Scientist: The surface this antibody Fv covers is a helix, with its neighbouring loops and strands, on GDP-mannose pyrophosphatase from an Omnitrophica bacterium.

The target, possibly one domain of the enzyme, is: MKKRRVLKNIIKRRRIFNGRLIKLYSQRHRFPGGYIGDLEVVIHPGAVLIVPFLKRDKIILIRQYRPVINSYIWELPAGTLDKNESPAACAKRELIEETGYSADNYKRIGFIYPAPGYTTEKIFIFEARKLKKVEADKEEDEVIRPRVFYKKEIENLLKSGRIVDAKTICALRLARVI

The starting Fv is: VH: EVQLVQSGAEVKKPGASVKVSCKASGYTFTSYFIYWVRQAPGQGLEWIGEIYPAKSVANFNEKFKSRATLTVDTSTSTAYLELSSLRSEDTAVYYCARFKDDYYWGQGTLVTVSS VL: DIQMTQSPSSLSASVGDRVTITCKASQNVDIFVAWFQQKPGKAPKGLIRSATELLSGVPSRFSGSGSGTDFTLTISSLQPEDFATYYCQQLDNDPLTFGQGTKVEIK

Co-folded model of the target and the binder:
């Protein structure tokens, strides 16, 4: 009789903290060499990041307030996946919500793990093209404010240290903006 | 209980238009895309497009883009597909669907296009 | 466009048989494949999401596997109510596309 051969690398996972944003677990794990150890894991549903081309040489970035660092930084539009939401659906929704544009073409160009040493977060990266404005300009004092940049402007912001968001830098490179 | 309830069967002549409704209940209508998919007799499934009700923004399969219109009425939680310039090849069952969290399909609306 | 190719197009099986249906994507779609069951005259019914995860109310005899381009739906012990047509769908990129279907018939 054949037994089903299953090697379970995650032996046990115990919830330490169930916060609003942070889902922290202690995980007992069987490593490839066979030894067993413990690590801390932040479980994350995943996210999308959109590179929105208004024109071939014009990209939309957003000025995002980030409470954790108490600062505004320049980012590409991004958002967390809802439960069982496809990355494509999330990208479409988040682009509209954060920039007021929709696009006719979305293409997934890859993904990144921002911090696989402690989080399961996976960020799916999309290009968006053939943009159409679908909302009136977001006025006043939004937490998020879109702005159009030329590729050369983005290069200068990077050189001067004014774009510091890792996922944004990675996606700009993957999309060959920089 | 999530439900998607569609309007009844339609018979149309070539060149006419048809408008199919899909009434949603049991969830927050504005938070979920509504997808439209059709199935010709004896054939597979074909995506027509989707609409984001909160913003009334639609995306289309290029094949249908020139003839399809997707709209919503958020006050009645109802989505609509309108397909114009009908041909006999448009004879199909038309479904609305939701593809987030659990997956739900409407019961389907048969549209028959014949001379 | 991402083409989803199912194999086989149809199969005959007996109650109690293990049934395997495959779906191949023309490019990498990660895990974003769903499986649906459709009986004649009925709307499709969701079985599997994200390649491997059973939807609510789906019997445990159904399972899914795969990632990237190659995906499999398995019915471990076929039941009388499982004679139907099965479809895969990719949700990774537009246009959303379905496999051509696999009809499972009584032997």
């Amino acid at each position: 009789m054949k037994k089903r051969r299953v090697l379970k690398n995650i032996i046990k996972r115990r919830r330490i903290f169930n916060g609003r944003l942070i889902k922290l677990y202690s995980q007992r794990h069987r490593f490839p060499g066979g030894y067993i150890g413990d690590l801390e894991v932040v479980i994350h549903p995943g996210a999308v990041l959109i590179v929105p081309f208004l024109k071939r040489d014009k990209i939309i970035l957003i000025r995002q307030y980030r409470p954790v660092i108490n600062s505004y930084i320049w980012e590409l539009p991004a958002g967390t996946l809802d439960k069982n939401e496809s990355p494509a659906a999330c990208a479409k929704r988040e682009l509209i919500e954060e920039t007021g544009y929709s696009a006719d073409n979305y293409k997934r160009i890859g993904f990144i793990y921002p911090a696989p040493g402690y989080t399961t977060e996976k960020i799916f990266i999309f290009e968006a093209r053939k943009l159409k404005k679908v909302e009136a300009d977001k006025e006043e004092d939004e937490v998020i404010r879109p702005r159009v940049f030329y590729k050369k402007e983005i290069e200068n912001l990077l050189k001067s240290g004014r774009i510091v968001d890792a996922k944004t830098i990675c996606a700009l490179r993957l999309a060959r903006v920089i | 209980e999530v439900q998607l309830v569609q309007s009844g069967a339609e018979v149309k002549k070539p060149g006419a238009s048809v408008k199919v409704s899909c009434k949603a209940s049991g969830y927050t209508f504005t938070s979920y895309f509504i997808y439209w998919v059709r199935q010709a007799p004896g054939q597979g499934l074909e995506w027509i497009g989707e609409i984001y009700p909160a913003k009334s923004v639609a995306n289309f399969n290029e094949k249908f883009k020139s003839r399809a219109t997707l709209t919503v009425d958020t006050s009645t939680s109802t989505a609509y597909l309108e397909l114009s310039s009908l041909r006999s090849e448009d004879t199909a069952v038309y479904y609305c669907a939701r593809f987030k969290d659990d997956y739900y399909w409407g019961q389907g609306t048969l549209v028959t296009v014949s001379s | 466009d991402i083409q989803m190719t199912q194999s086989p197009s149809s199969l005959s099986a007996s109650v109690g048989d293990r049934v395997t249906i495959t779906c191949k994507a023309s490019q990498n779609v990660d895990i974003f494949v769903a499986w649906f069951q459709q009986k004649p005259g009925k709307a499709p019914k969701g079985l599997i999401r994200s390649a491997t995860e059973l939807l609510s109310g789906v019997p445990s005899r159904f399972s899914g596997s795969g990632s990237g381009t190659d995906f499999t739906l398995t019915i471990s012990s076929l039941q009388p109510e499982d004679f139907a047509t099965y479809y895969c769908q990719q949700l990774d990129n537009d246009p959303l596309t379905f496999g051509q279907g696999t009809k499972v018939e009584i032997k």

Numbering runs sequentially along each chain. H: and L: mark the binder's heavy and light chains, and target residues have no prefix. How do they meet?

Colleague: The heavy chain lies along the helix around K92 and I96 and reaches the loop at D82 and E85. The light chain covers N84, P87, R108 and F124. All structures and binding effects here are computed predictions, not measurements. Each variant is compared with the template, the best design so far.

Scientist: Is H:D101N favourable or unfavourable for binding?

Colleague: Neither; it is predicted to be neutral, so the template stays. This CDR-H3 residue only grazes K83 and N84 as either aspartate or asparagine, so its charge seems to matter little.

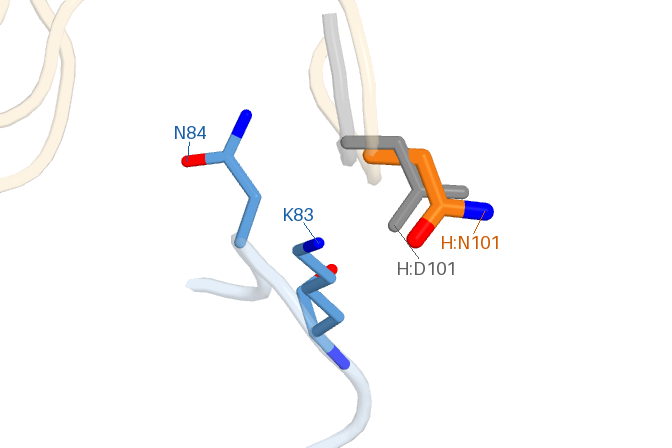
H:D101N beside K83 and N84, with the old side chain gray, the new one orange and target residues blue. The close-ups each come from a single predicted structure, whose polar contacts are dashed; the text goes by what most predictions agree on, which may be fewer bonds.

Scientist: Does L:D30Q weaken or strengthen binding?

Colleague: It weakens predicted binding and is dropped. In CDR-L1, the aspartate forms a salt bridge with K122. Glutamine hydrogen-bonds to that lysine and touches F124, which apparently does not repay the lost charge pairing.

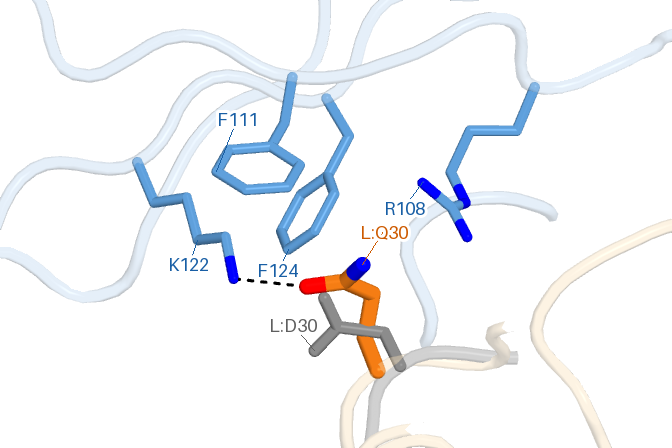
L:D30Q with R108, F111, K122 and F124.

Scientist: Does L:R49L hurt or help?

Colleague: It helps greatly in the prediction, and this variant becomes the template. The framework arginine hydrogen-bonds to N84, whereas leucine simply rests against it. Elsewhere, H:D101 gains a salt bridge and a backbone hydrogen bond with K83, and H:V57 reaches S102, though the grip of CDR-L3 on R108 loosens. Perhaps removing a long, positive side chain lets the loop bearing K83 settle closer.

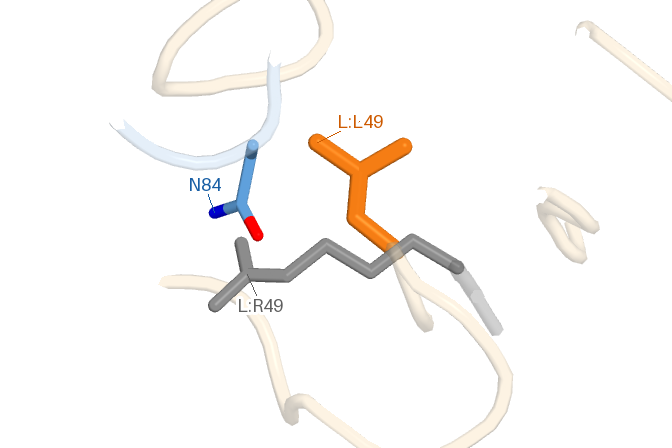
L:R49L with N84.

Scientist: So if I introduce H:F99T, does binding go down?

Colleague: Yes, it is predicted to drop, so we keep phenylalanine. The ring only brushes N84, and threonine makes no lasting contact. However, the salt bridges from H:K100 to E85 and H:D101 to K83 disappear, suggesting that the ring supports the shape of CDR-H3.

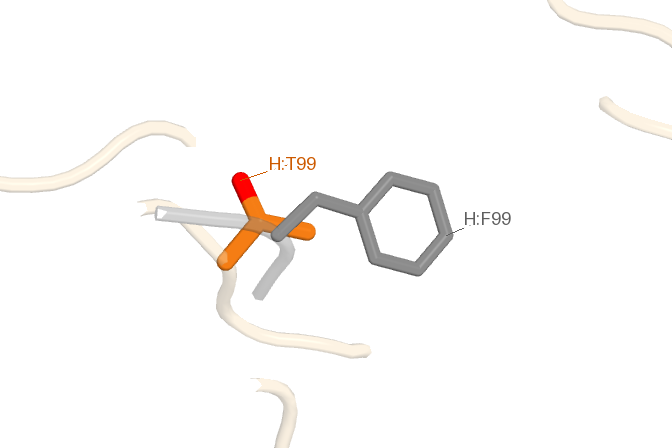
H:F99T, with no target residue close enough to be drawn.

Scientist: How does H:V57D come out, favourable or unfavourable?

Colleague: Strongly unfavourable, as modelled, and it is discarded. This CDR-H2 valine nestles against I96, S102 and V134. The variant has no reliable placement on the target, so its contacts can't be read, but burying a carboxylate against a largely hydrophobic patch is probably costly.

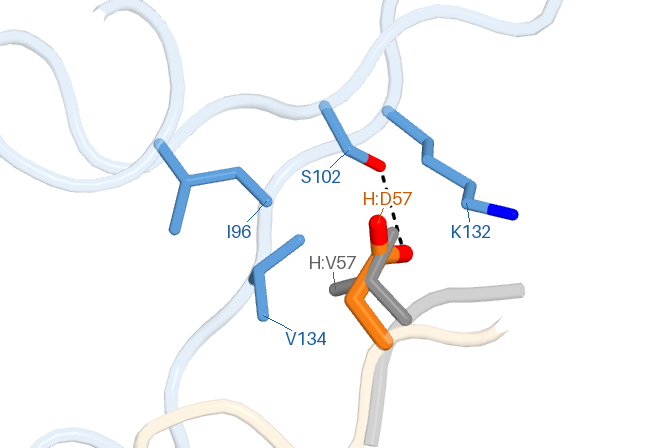
H:V57D with I96, S102, K132 and V134.

Scientist: Is binding weaker or stronger with H:K100H?

Colleague: Weaker, by the prediction, so lysine stays. From CDR-H3 it forms salt bridges with D82 and E85, despite the positive R93 nearby. Histidine, shorter and mostly uncharged, merely touches E85, and the neighbouring bridge from H:D101 to K83 goes too.

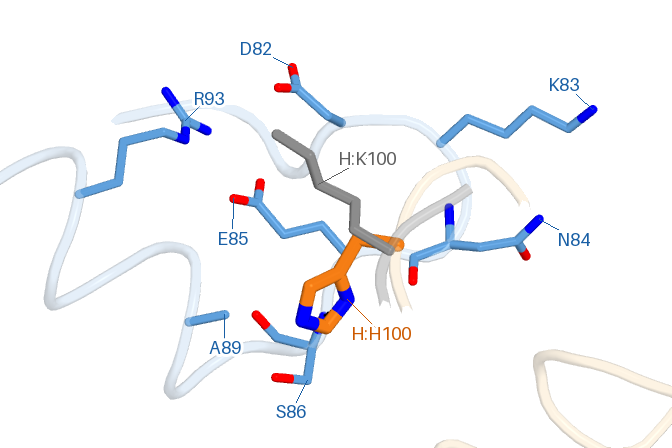
H:K100H with the D82 to S86 stretch, A89 and R93.

Scientist: Does H:E50K/H:N59Y/L:L91Y hurt or help?

Colleague: It is predicted to hurt badly, and none of it is kept. In the template's CDR-H2, H:E50 pairs with K92, while H:N59 touches K92 and hydrogen-bonds to the A103 backbone. In CDR-L3, the L:L91 backbone bonds to S86. The variant yields no trustworthy arrangement. A lysine facing K92 could repel it and the tyrosines could crowd the interface, but their effects can't be separated.

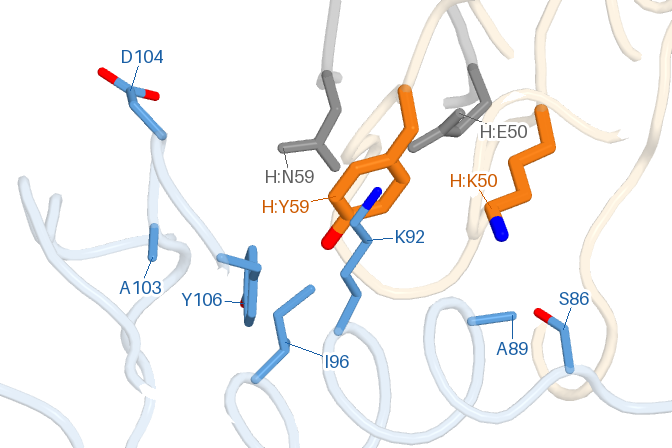
H:N59Y and H:E50K with target residues including K92, I96, A103 and D104.

Scientist: If I introduce H:K55R/H:D101P/L:F32Y, does binding fall?

Colleague: Yes, predicted binding falls, and the template stands. The CDR-H2 arginine adds V134 to the lysine's contact with I96, and the CDR-L1 tyrosine meets S86, P87 and F124 just as phenylalanine does. Proline, lacking both charge and a backbone NH, loses the salt bridge and backbone bond with K83. H:F33 also slips off A89. Proline is a plausible cause, but this variant doesn't isolate it.

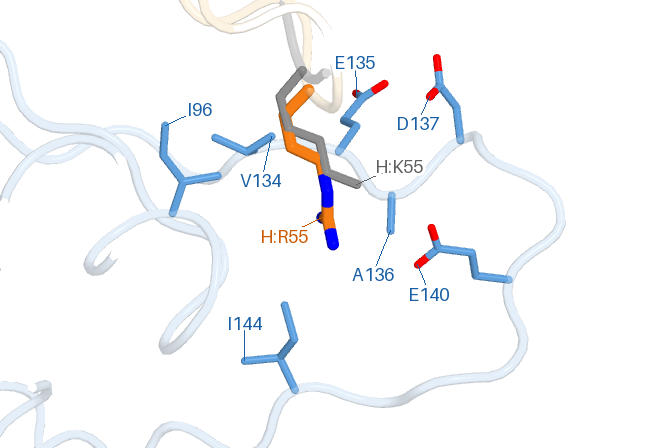
H:K55R with target residues including I96, V134 and E135.

Scientist: Is H:K100N favourable or unfavourable?

Colleague: Very unfavourable in the prediction, so it is set aside. Like histidine, asparagine touches E85 but gives up the salt bridges with D82 and E85, and H:F33 loses A89. Both replacements suggest that this acidic spot needs a long, positive side chain.

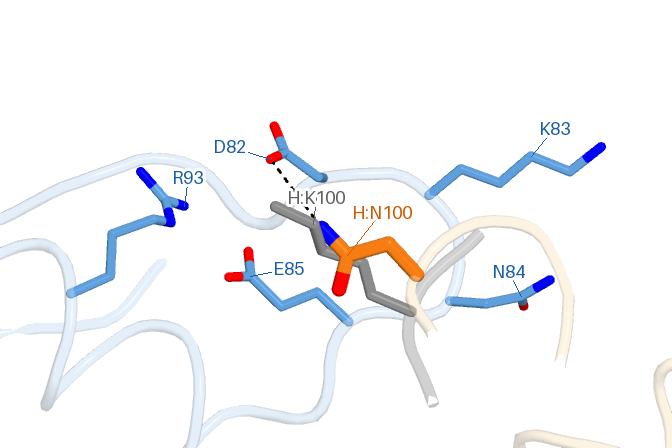
H:K100N with D82, K83, N84, E85 and R93.

Scientist: Does L:D92M weaken or strengthen binding?

Colleague: It strengthens modelled binding and joins the template. The CDR-L3 aspartate forms a salt bridge with R108. Methionine instead lies against P87, R108 and F124, while L:N93 picks up a hydrogen bond to R108. Covering this fairly greasy patch seems worth more than the ion pair.

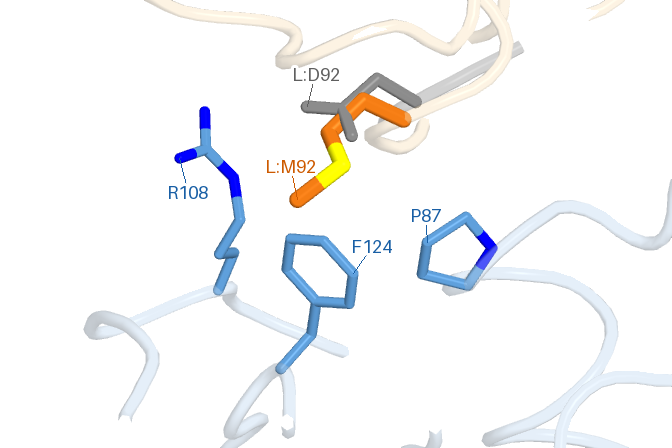
L:D92M with P87, R108 and F124.

Scientist: Would L:N28R/L:L91R/L:D94P hurt or help?

Colleague: It is expected to hurt, so it isn't carried forward. L:R28 in CDR-L1 retains the backbone bond to R108, and L:R91 keeps the one to S86 while adding a bond to the N84 backbone. In CDR-L3, L:P94 trades a salt bridge with K92 for close contact with A88 and K92. The links from H:K65 to D104 and L:S50 to N84 vanish. Extra positive charge may suit this lysine- and arginine-rich surface poorly, though no single edit can be blamed.

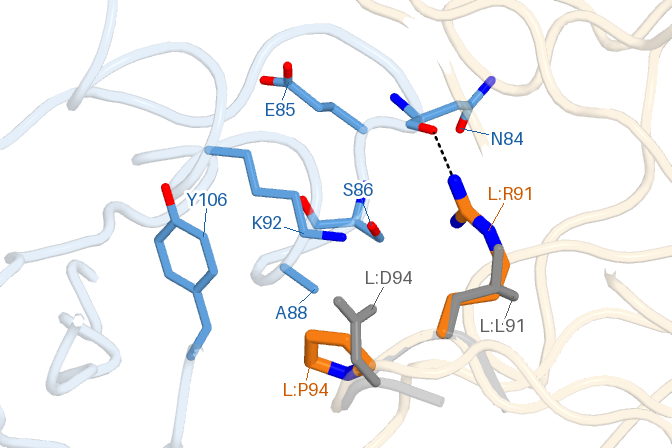
L:L91R and L:D94P with target residues including N84, S86, A88 and K92.

Scientist: And with H:K100Q/H:D101E/L:M92D, does binding go down?

Colleague: Yes, it is predicted to drop sharply, and the template is unchanged. Glutamine loses the salt bridges with D82 and E85. Glutamate keeps the backbone bonding to K83 and N84, but not the K83 salt bridge. L:D92 pairs with R108 again at the expense of P87 and F124. The earlier single edits make the lost lysine and methionine likely contributors.

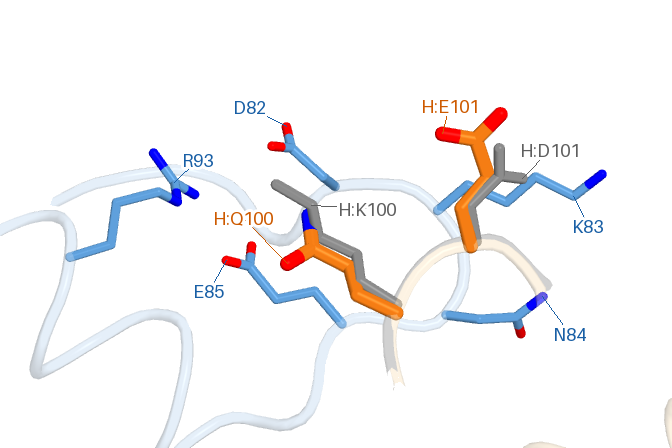
H:K100Q and H:D101E with D82, K83, N84, E85 and R93.

Scientist: On the current template, is H:D101N favourable or unfavourable?

Colleague: Neither; it still looks neutral in the prediction and isn't adopted. Asparagine loses the K83 salt bridge but preserves the backbone hydrogen bonds with K83 and N84, and L:E53 gains a bond to N84. The backbone appears to matter more than the charge.

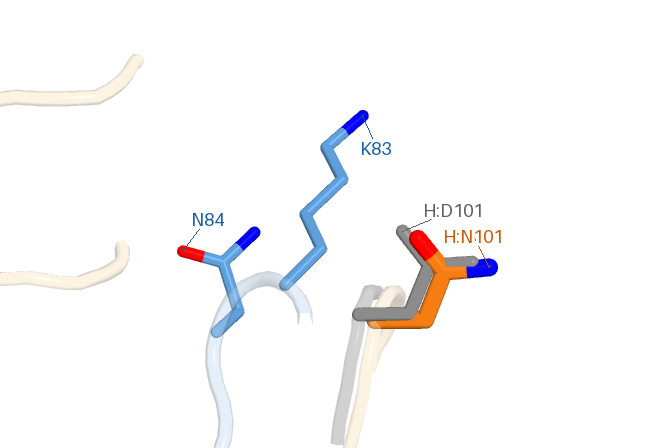
H:D101N with K83 and N84.

Scientist: Does H:N59G/H:D101N/L:D94S weaken or strengthen binding?

Colleague: It strengthens predicted binding, and all three edits enter the template. Glycine gives up the contacts with K92 and A103, H:N101 keeps its backbone bonds, and serine replaces the K92 salt bridge with a hydrogen bond. H:E50 now sits snugly against K92, H:Y103 bonds to the N84 backbone and L:E53 pairs with K83, although H:K65 loses D104. Smaller side chains around K92 may allow a closer fit, but the credit belongs to the combination.

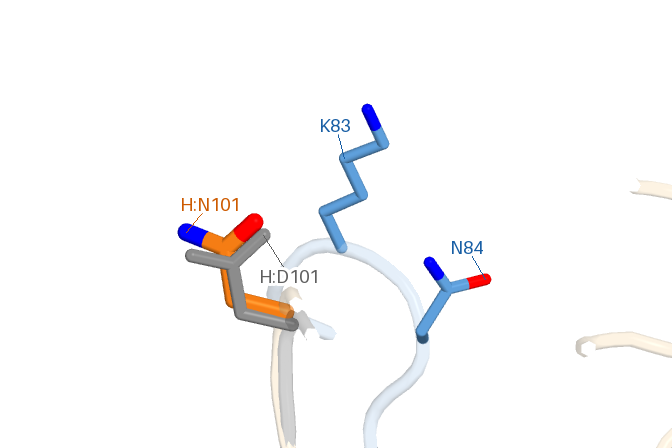
H:D101N with K83 and N84.

Scientist: Does the reversal, H:N101D, hurt or help?

Colleague: Neither, as computed, so asparagine stays. Aspartate makes the same backbone bonds with K83 and N84, while H:K100 loses its E85 salt bridge without an evident penalty. Again, these similarly shaped residues seem interchangeable here.

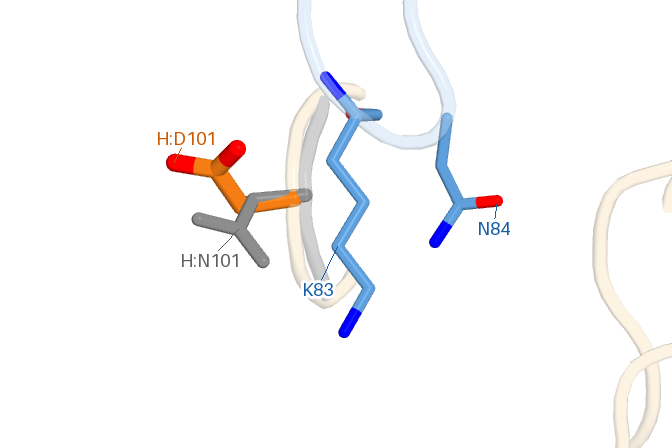
H:N101D with K83 and N84.

Scientist: If I introduce H:K55R alone, does binding go down?

Colleague: No, it is predicted to hold steady, and the template keeps lysine. Either residue lies against I96 and forms a salt bridge with E135. Arginine also approaches the positive K138, which may cancel any benefit.

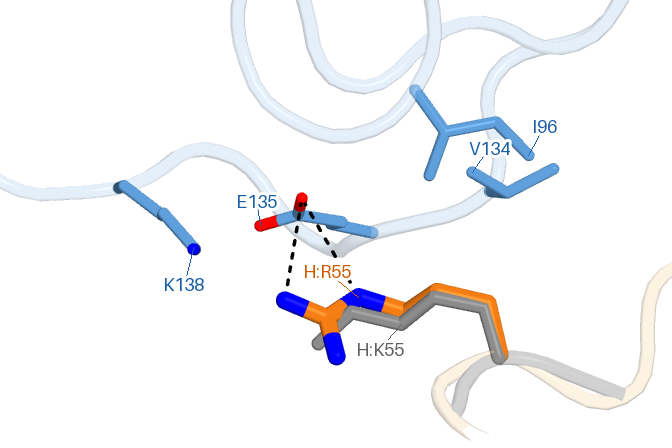
H:K55R with I96, V134, E135 and K138.

Scientist: Which design is best overall?

Colleague: The one carrying H:N59G/H:D101N/L:R49L/L:D92M/L:D94S. It is predicted to bind far better than the start, with a confidently modelled interface.

Its sequence is: VH: EVQLVQSGAEVKKPGASVKVSCKASGYTFTSYFIYWVRQAPGQGLEWIGEIYPAKSVAGFNEKFKSRATLTVDTSTSTAYLELSSLRSEDTAVYYCARFKNDYYWGQGTLVTVSS VL: DIQMTQSPSSLSASVGDRVTITCKASQNVDIFVAWFQQKPGKAPKGLILSATELLSGVPSRFSGSGSGTDFTLTISSLQPEDFATYYCQQLMNSPLTFGQGTKVEIK

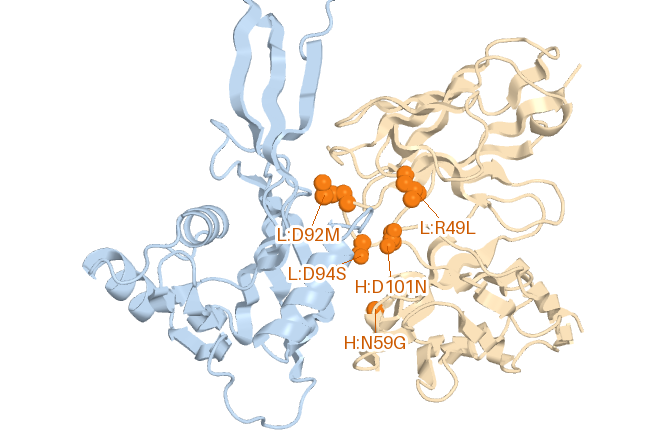
The whole final complex, with the target pale blue, the binder pale orange and side chains that differ from the start as orange spheres.

Scientist: So what does this target want from a binder?

Colleague: The predictions favour lysine at H:100 for D82 and E85, and an acid at L:30 for K122. They favour hydrophobic side chains elsewhere: valine at H:57 against I96 and V134, methionine at L:92 over P87 and F124, and leucine rather than arginine at L:49 beside N84, the largest gain. H:E50 pairs with K92 throughout the templates, and small residues nearby at H:59 and L:94 do well, though only as part of a combination. H:55 accepts lysine or arginine, and H:101 aspartate or asparagine, with its backbone bonded to the target loop.

They argue against putting an acid at H:57, removing the charge at H:100 or L:30, or replacing the H:F99 ring with threonine. Combinations that put lysine opposite K92 or proline in CDR-H3 also fare poorly.